# Substitutions in a minibinder against a Streptomycetaceae tail assembly chaperone

The target is a tail assembly chaperone from Streptomycetaceae, or possibly one domain of it.

Target sequence: MTTLDFANLKAEAERKHAGKGMPFIAKSGKKVRLRRIEALPGGDLKTVLALLDLVQSEKVSNEKRIDAMSALLVAVASDKKAMRESVDALPLEQAMVVVERWMEGAAPGEASA

Starting binder sequence: MSEAAREALARLRREVEAEADRLAEEGDPDELNVVKALFVVDAEKAFAPIAEEFPDDDAVFEELDRIKQAGVDELDRLLREKYRRLHN

Computed backbone of the complex, before any changes:
Amino acid sequence: MTTLDFANLKAEAERKHAGKGMPFIAKSGKKVRLRRIEALPGGDLKTVLALLDLVQSEKVSNEKRIDAMSALLVAVASDKKAMRESVDALPLEQAMVVVERWMEGAAPGEASA
Amino acid sequence: MSEAAREALARLRREVEAEADRLAEEGDPDELNVVKALFVVDAEKAFAPIAEEFPDDDAVFEELDRIKQAGVDELDRLLREKYRRLHN
């Protein structure tokens, strides 16, 4: 009888999601990976999903929505410092492009027509 | 890390802790993850001026991440306690 082992499950998840996610070249020149939703630990996942709701909400101010986009990108980034620096330096329109591209890769039907 | 950075981070930590306390008091414990997301948004906004003031100091950025995570953990704890009180 085989007992489920957290360490083995974690290692399997890391292998399954290795190399996945949206590549992004940060302001510093470092390679950052914006992780897919399914690659996030459960605690992080719920917070990221709530941030996505804020990004898409018509009930919050545009300022709060913009702030949520920035927080979202940092939350999913493999290198949070590099991501924060990049987001802080991007104009709104360009930051939105990054979020939109990440969302396309995070949802079923990654390639959009 | 400079003395100026340490002082700025100490002020920020107090501000972030107060925000976590406020959101715990005002927040709906049935919407735990939404309240935590709102905290994260507020924290990242408060971090911006410090990140601009000390852009090349890795220790500052590491401390920002620690401050955020500590606030998230405290908010989570407080909201779960609030939930238990309301549903007992």

All structures and outcomes here come from computation, and none has been measured in the laboratory.

## E44R

The first mutant carries E44R in the binder's second helix and is a poorer predicted binder than the starting design. E44 rests against target A71 and forms a salt bridge with target R84. The mutant cannot be placed reliably on the target, so its contacts are unknown, but arginine would be expected to turn that attraction into repulsion. The starting design remains the incumbent, the best so far and the parent of the next mutant.

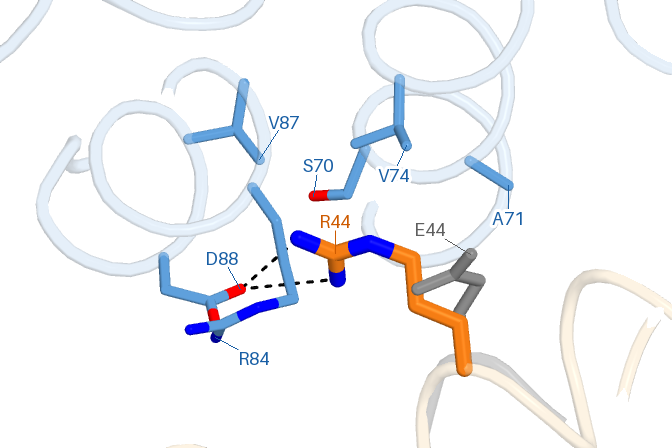
Binder substitution E44R, with the old side chain in gray, the new one in orange, and target residues including A71, V74 and R84 in blue. These views use one predicted model apiece and draw its polar contacts as dashes; some don't hold up in repeat predictions, and the text doesn't count them.

## D42S

Predicted binding is reduced by D42S, also in helix 2. D42 pairs with the positive charge of target K64, while the mutant has no dependable pose. Serine is shorter and neutral, so the lost salt bridge is the likely cost.

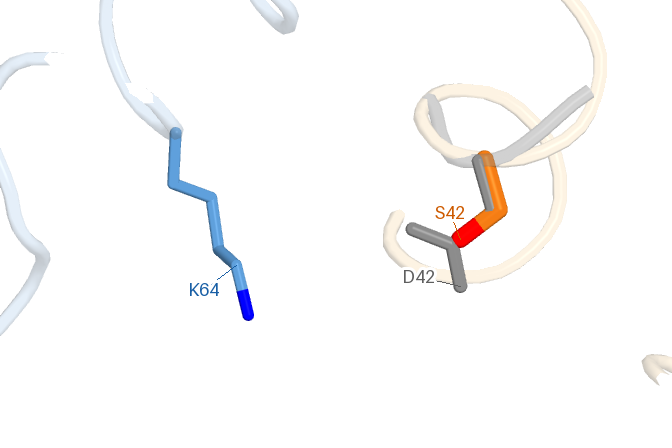
Binder substitution D42S beside target K64.

## K45S

K45S, a turn further along the helix, lowers predicted binding. K45 forms salt bridges with target E63 and D67 and lies against the latter. The mutant's placement is uncertain, but serine presumably lacks both the reach and the charge to serve this acidic patch.

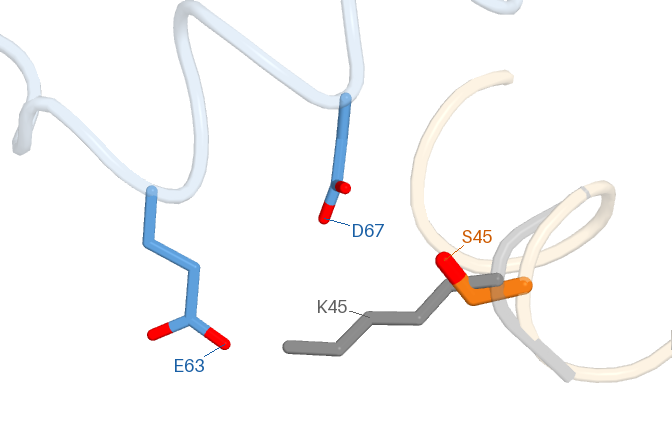
Binder substitution K45S with target E63 and D67.

## E44K and D65E

Combining E44K with D65E in helix 3 gives a poorer predicted binder. In the incumbent, E44 pairs with target R84, whereas D65 only grazes target K80. No reliable complex emerges. Charge reversal at position 44 is the natural suspect after E44R, although this mutant cannot separate the two substitutions.

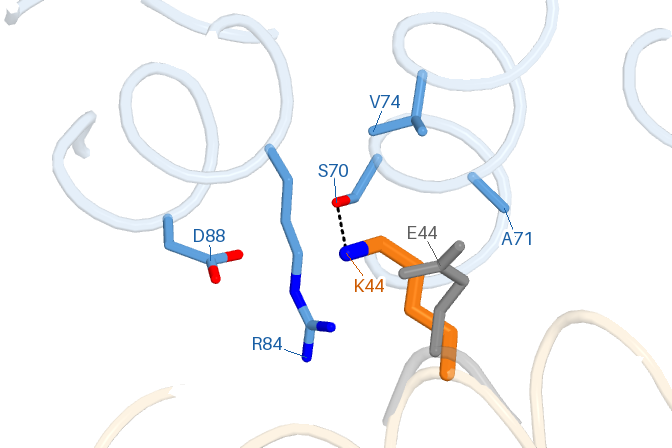
Binder substitution E44K with target A71, V74, R84 and D88.

## A37L

A37L, in helix 2, sharply reduces predicted binding. The methyl group of A37 sits against A50 and L51 on a target helix, and with leucine the binder finds no convincing position. A nonpolar surface can look like an invitation to add bulk, but here the helices probably lie too close to admit it.

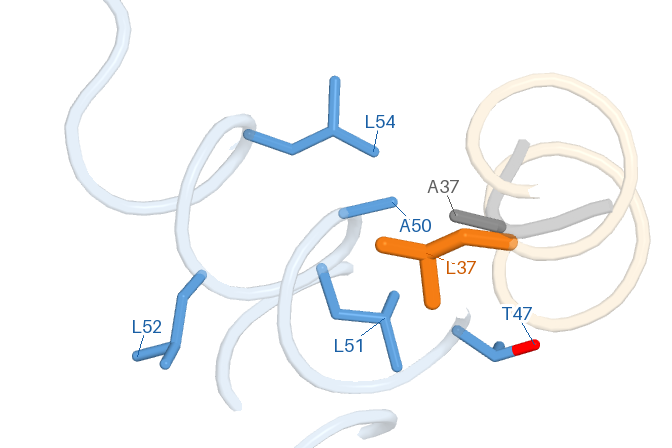
The A37L mutant laid onto the incumbent's pose, with target T47, A50, L51 and L54.

## D65E

With D65E alone, predicted binding is essentially unchanged. D65 just reaches target K80, while the longer glutamate forms a salt bridge with target R84. The new pairing brings no clear benefit, perhaps because water competes well for surface charges, and it is not carried forward. The result also points to E44K as the harmful half of the earlier pair.

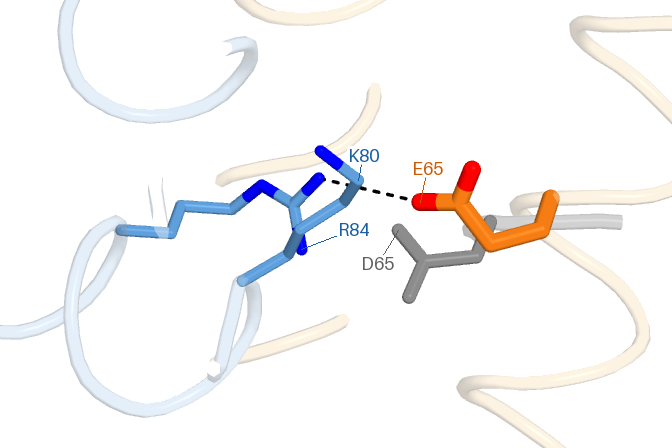
Binder substitution D65E with target K80 and R84.

## K45F

The K45F mutant is a poorer predicted binder. Phenylalanine cannot reproduce the lysine's salt bridges to target E63 and D67, and the modelled arrangement becomes unreliable. Since both a small polar and a large aromatic replacement fall short, positive charge seems to be what matters here.

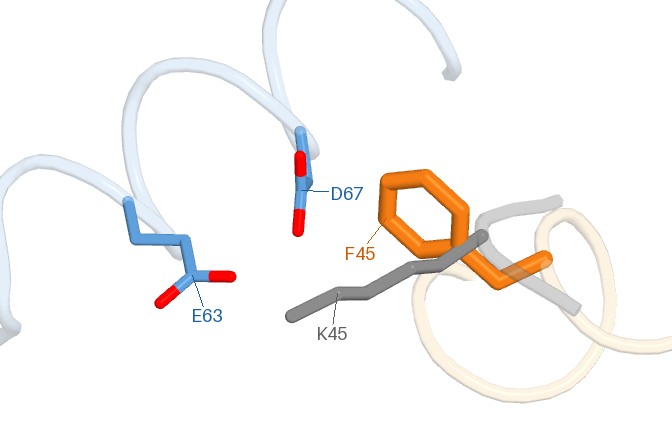
Binder substitution K45F with target E63 and D67.

## A37I and A51R

Together, A37I and A51R in helix 2 greatly reduce predicted binding. Binder A37 nestles against target A50 and L51, while binder A51 has no consistent partner. The mutant's contacts cannot be assigned. Crowding by isoleucine would match the leucine result, though a contribution from the arginine cannot be excluded.

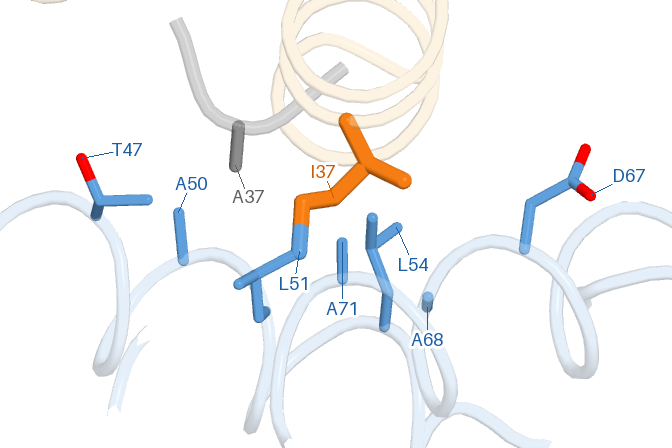
Binder substitution A37I among target residues including A50, L51, L54 and A68.

## V40A and D65S

V40A in helix 2 with D65S in helix 3 makes a much poorer predicted binder. V40 brushes target T47 and A71, D65 brushes target K80, and the mutant has no trustworthy pose. Such light contacts do not explain so large a loss, and neither substitution can be singled out.

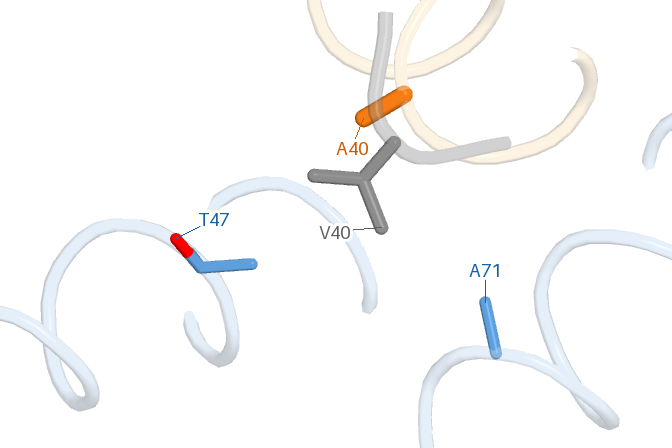
Binder substitution V40A with target T47 and A71.

## D58E

D58E, in helix 3, leaves predicted binding about where it was. D58 forms a salt bridge with target K81, whereas the glutamate holds no lasting contact with the target. That bridge therefore appears dispensable. With nothing gained, the incumbent stays.

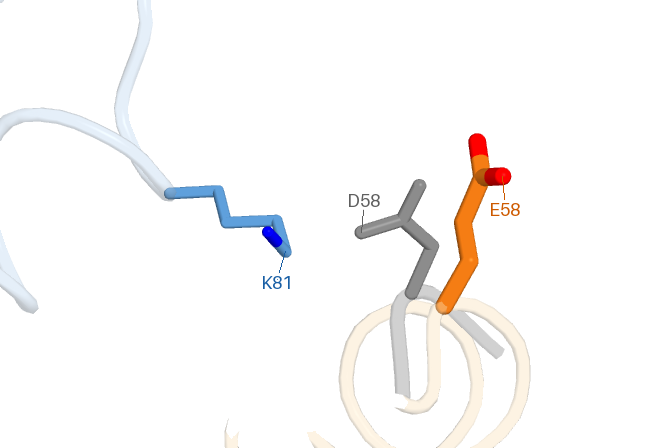
Binder substitution D58E beside target K81.

## L38M and E44Q

Predicted binding falls when L38M and E44Q are made together in helix 2. L38 lies against target L54, and E44 meets target A71 and R84. Where their replacements sit is unresolved. Glutamine keeps roughly the shape of glutamate without its charge, and methionine is more flexible than leucine, so either change could be responsible.

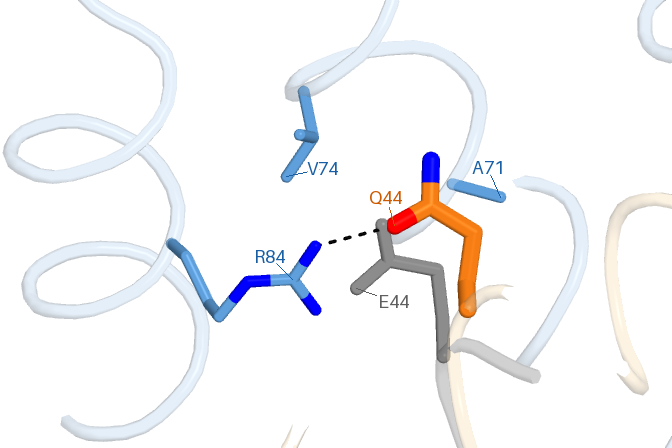
Binder substitution E44Q with target A71, V74 and R84.

## A51R and F61N

Pairing A51R with F61N in helix 3 reduces predicted binding. Binder A51 makes no regular contact, but F61 leans on target K81. The mutant does not settle into a clear pose. An aromatic ring can cover the hydrocarbon stem of a lysine far better than asparagine can, which may account for the loss, though F61N is not tested alone.

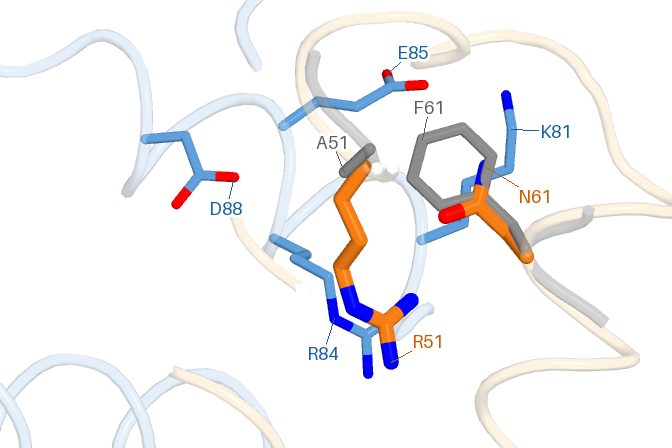
The mutant with F61N and A51R laid onto the incumbent's pose, with target K81, R84, E85 and D88.

## A37V and K45N

The mutant bearing A37V and K45N is a far poorer predicted binder. It enlarges the side chain facing target A50 and L51 and removes the charge facing target E63 and D67. No dependable complex results, and earlier mutants at these positions suggest that both changes may hurt.

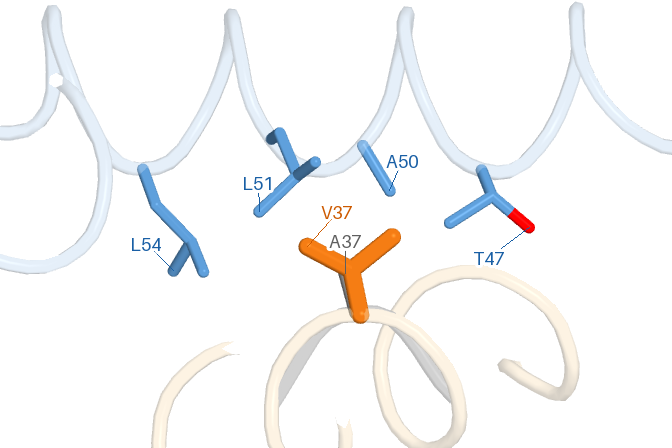
A37V in the mutant laid onto the incumbent's pose, with target T47, A50, L51 and L54.

## A37K

A37K causes a large drop in predicted binding. Alanine's snug contact with target A50 and L51 gives way to an uncertain placement. Burying a charge could be costly, but neutral leucine also fares badly, so excess size is the simpler shared explanation.

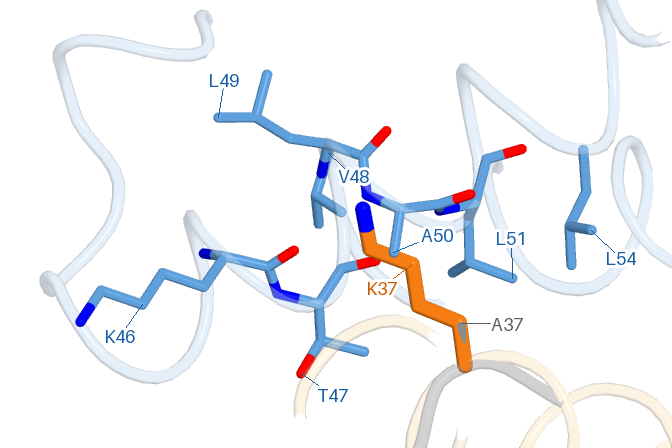
The A37K mutant laid onto the incumbent's pose, with target residues including K46, A50, L51 and L54.

## N33Y and A37V

N33Y and A37V, a turn apart in helix 2, strongly reduce predicted binding. N33 skims target K46 and A50, next to where A37 meets the same helix, and the mutant cannot be positioned with confidence. The tyrosine's own effect is unknown, but every mutant that enlarges residue 37 has now suffered a large loss.

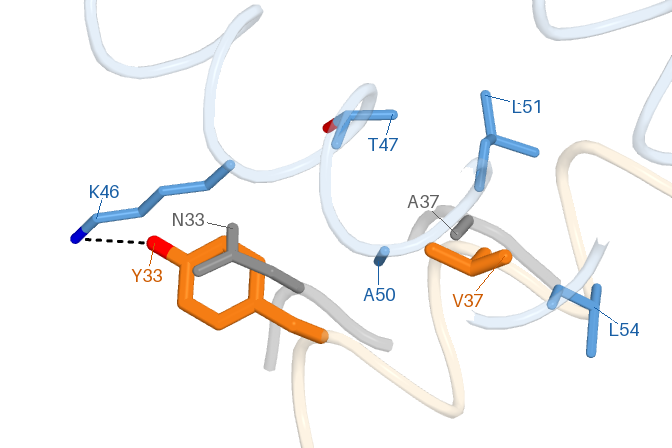
Binder substitutions A37V and N33Y with target K46, T47, A50, L51 and L54.

## K36L and Q69H

K36L in helix 2 with Q69H in helix 3 greatly improves predicted binding. Neither original residue has a steady partner on the target. Now L36 lightly touches target A50, while H69 rests on target G43 and hydrogen bonds to target D44. Glycine leaves an open patch on a helix, which plausibly suits a flat ring that can also bond to the neighboring carboxylate.

Other contacts shift too. Binder E31 gains a salt bridge with target K59, and binder N33 settles against target A50 and hydrogen bonds to target D53. Binder K45 loses its bridge to target E63. The benefit cannot be divided between the substitutions, and both are carried forward in the new incumbent.

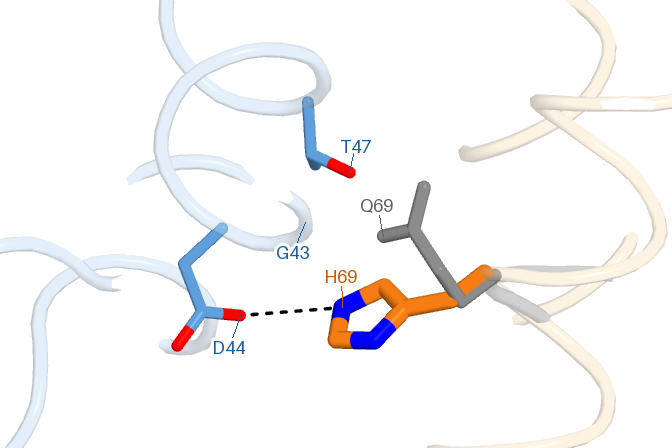
Q69H with the old binder laid onto the new pose, beside target G43, D44 and T47.

## A37G

Adding A37G to the new incumbent yields a better predicted binder. Alanine here presses on target A50, L51 and L54, and glycine only grazes them. Although glycine usually makes a helix less stable, removing the methyl group may let the two surfaces fit more comfortably, in keeping with the losses seen for larger residues. This mutant becomes the incumbent.

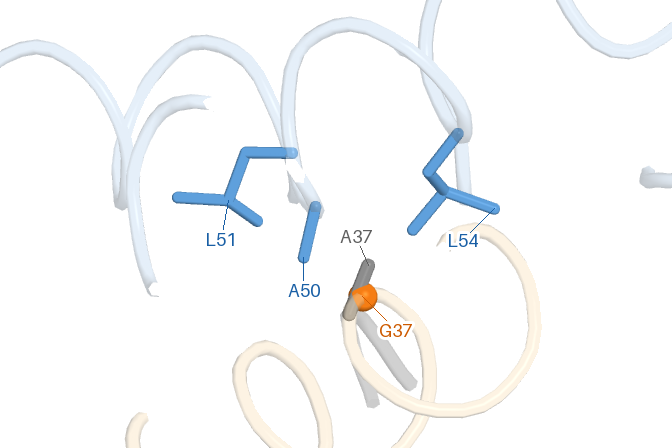
Binder substitution A37G with target A50, L51 and L54.

## L64F

Predicted binding improves with L64F in helix 3. L64 has no persistent target contact, and F64 makes only a glancing one with target R84. Meanwhile, binder F47 comes to lie against R84, and binder D65 no longer sits close to the like charge of target D44. The larger ring may therefore act indirectly, by adjusting how nearby side chains meet the target. The substitution is kept.

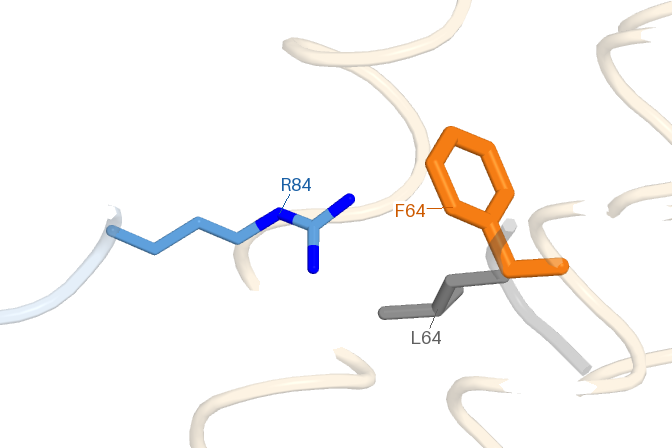
Binder substitution L64F beside target R84.

## The final design

The best design overall carries K36L, A37G, L64F and Q69H. It is a far better predicted binder than the starting design, and its interface is modelled with confidence.

Final binder sequence: MSEAAREALARLRREVEAEADRLAEEGDPDELNVVLGLFVVDAEKAFAPIAEEFPDDDAVFEEFDRIKHAGVDELDRLLREKYRRLHN

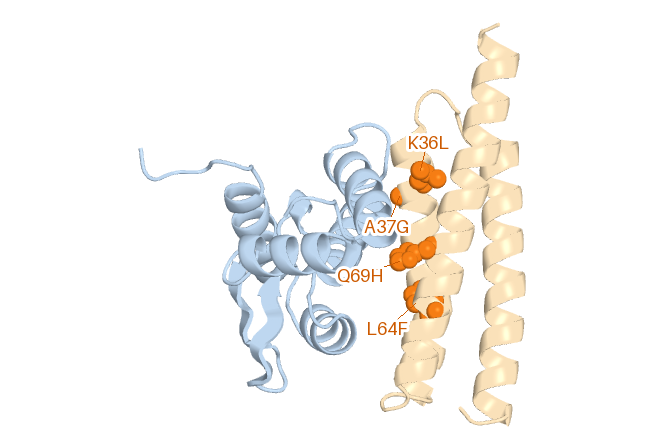
The whole final complex, with the target in pale blue, the binder in pale orange, and side chains that differ from the start as orange spheres.

## What this target wants from a binder

The predictions favor a closely fitting helix 2 with very little side chain at position 37. Glycine does best opposite target A50, L51 and L54, followed by alanine. Nonpolar residues surround it in the final model: binder L38 meets target L54 and K64, V40 meets target T47 and L51, and V41 meets target D67 and A68.

Along the same helix, they favor complementary charges, with acidic residues at binder positions 42 and 44 for target K64 and R84, and lysine at 45 for target D67. Near the start of the helix, binder E31 and N33 add polar links to target K59 and D53.

They also favor leucine at binder position 36 together with histidine at 69, which reaches target G43 and D44, and phenylalanine at 64. In the final model, the rings of binder F47 and F61 lie against target R84 and K81, while binder D56 pairs with target K81, and binder D73 and D76 with target K46.

The changes to avoid, by these predictions, are added bulk at binder position 37, charge reversal at 44, and loss of charge at 42 or 45. Shrinking V40 or replacing F61 is also suspect, though each was tried only alongside another substitution. Lengthening the aspartates at 58 or 65 offers no clear predicted gain, even when a new salt bridge appears.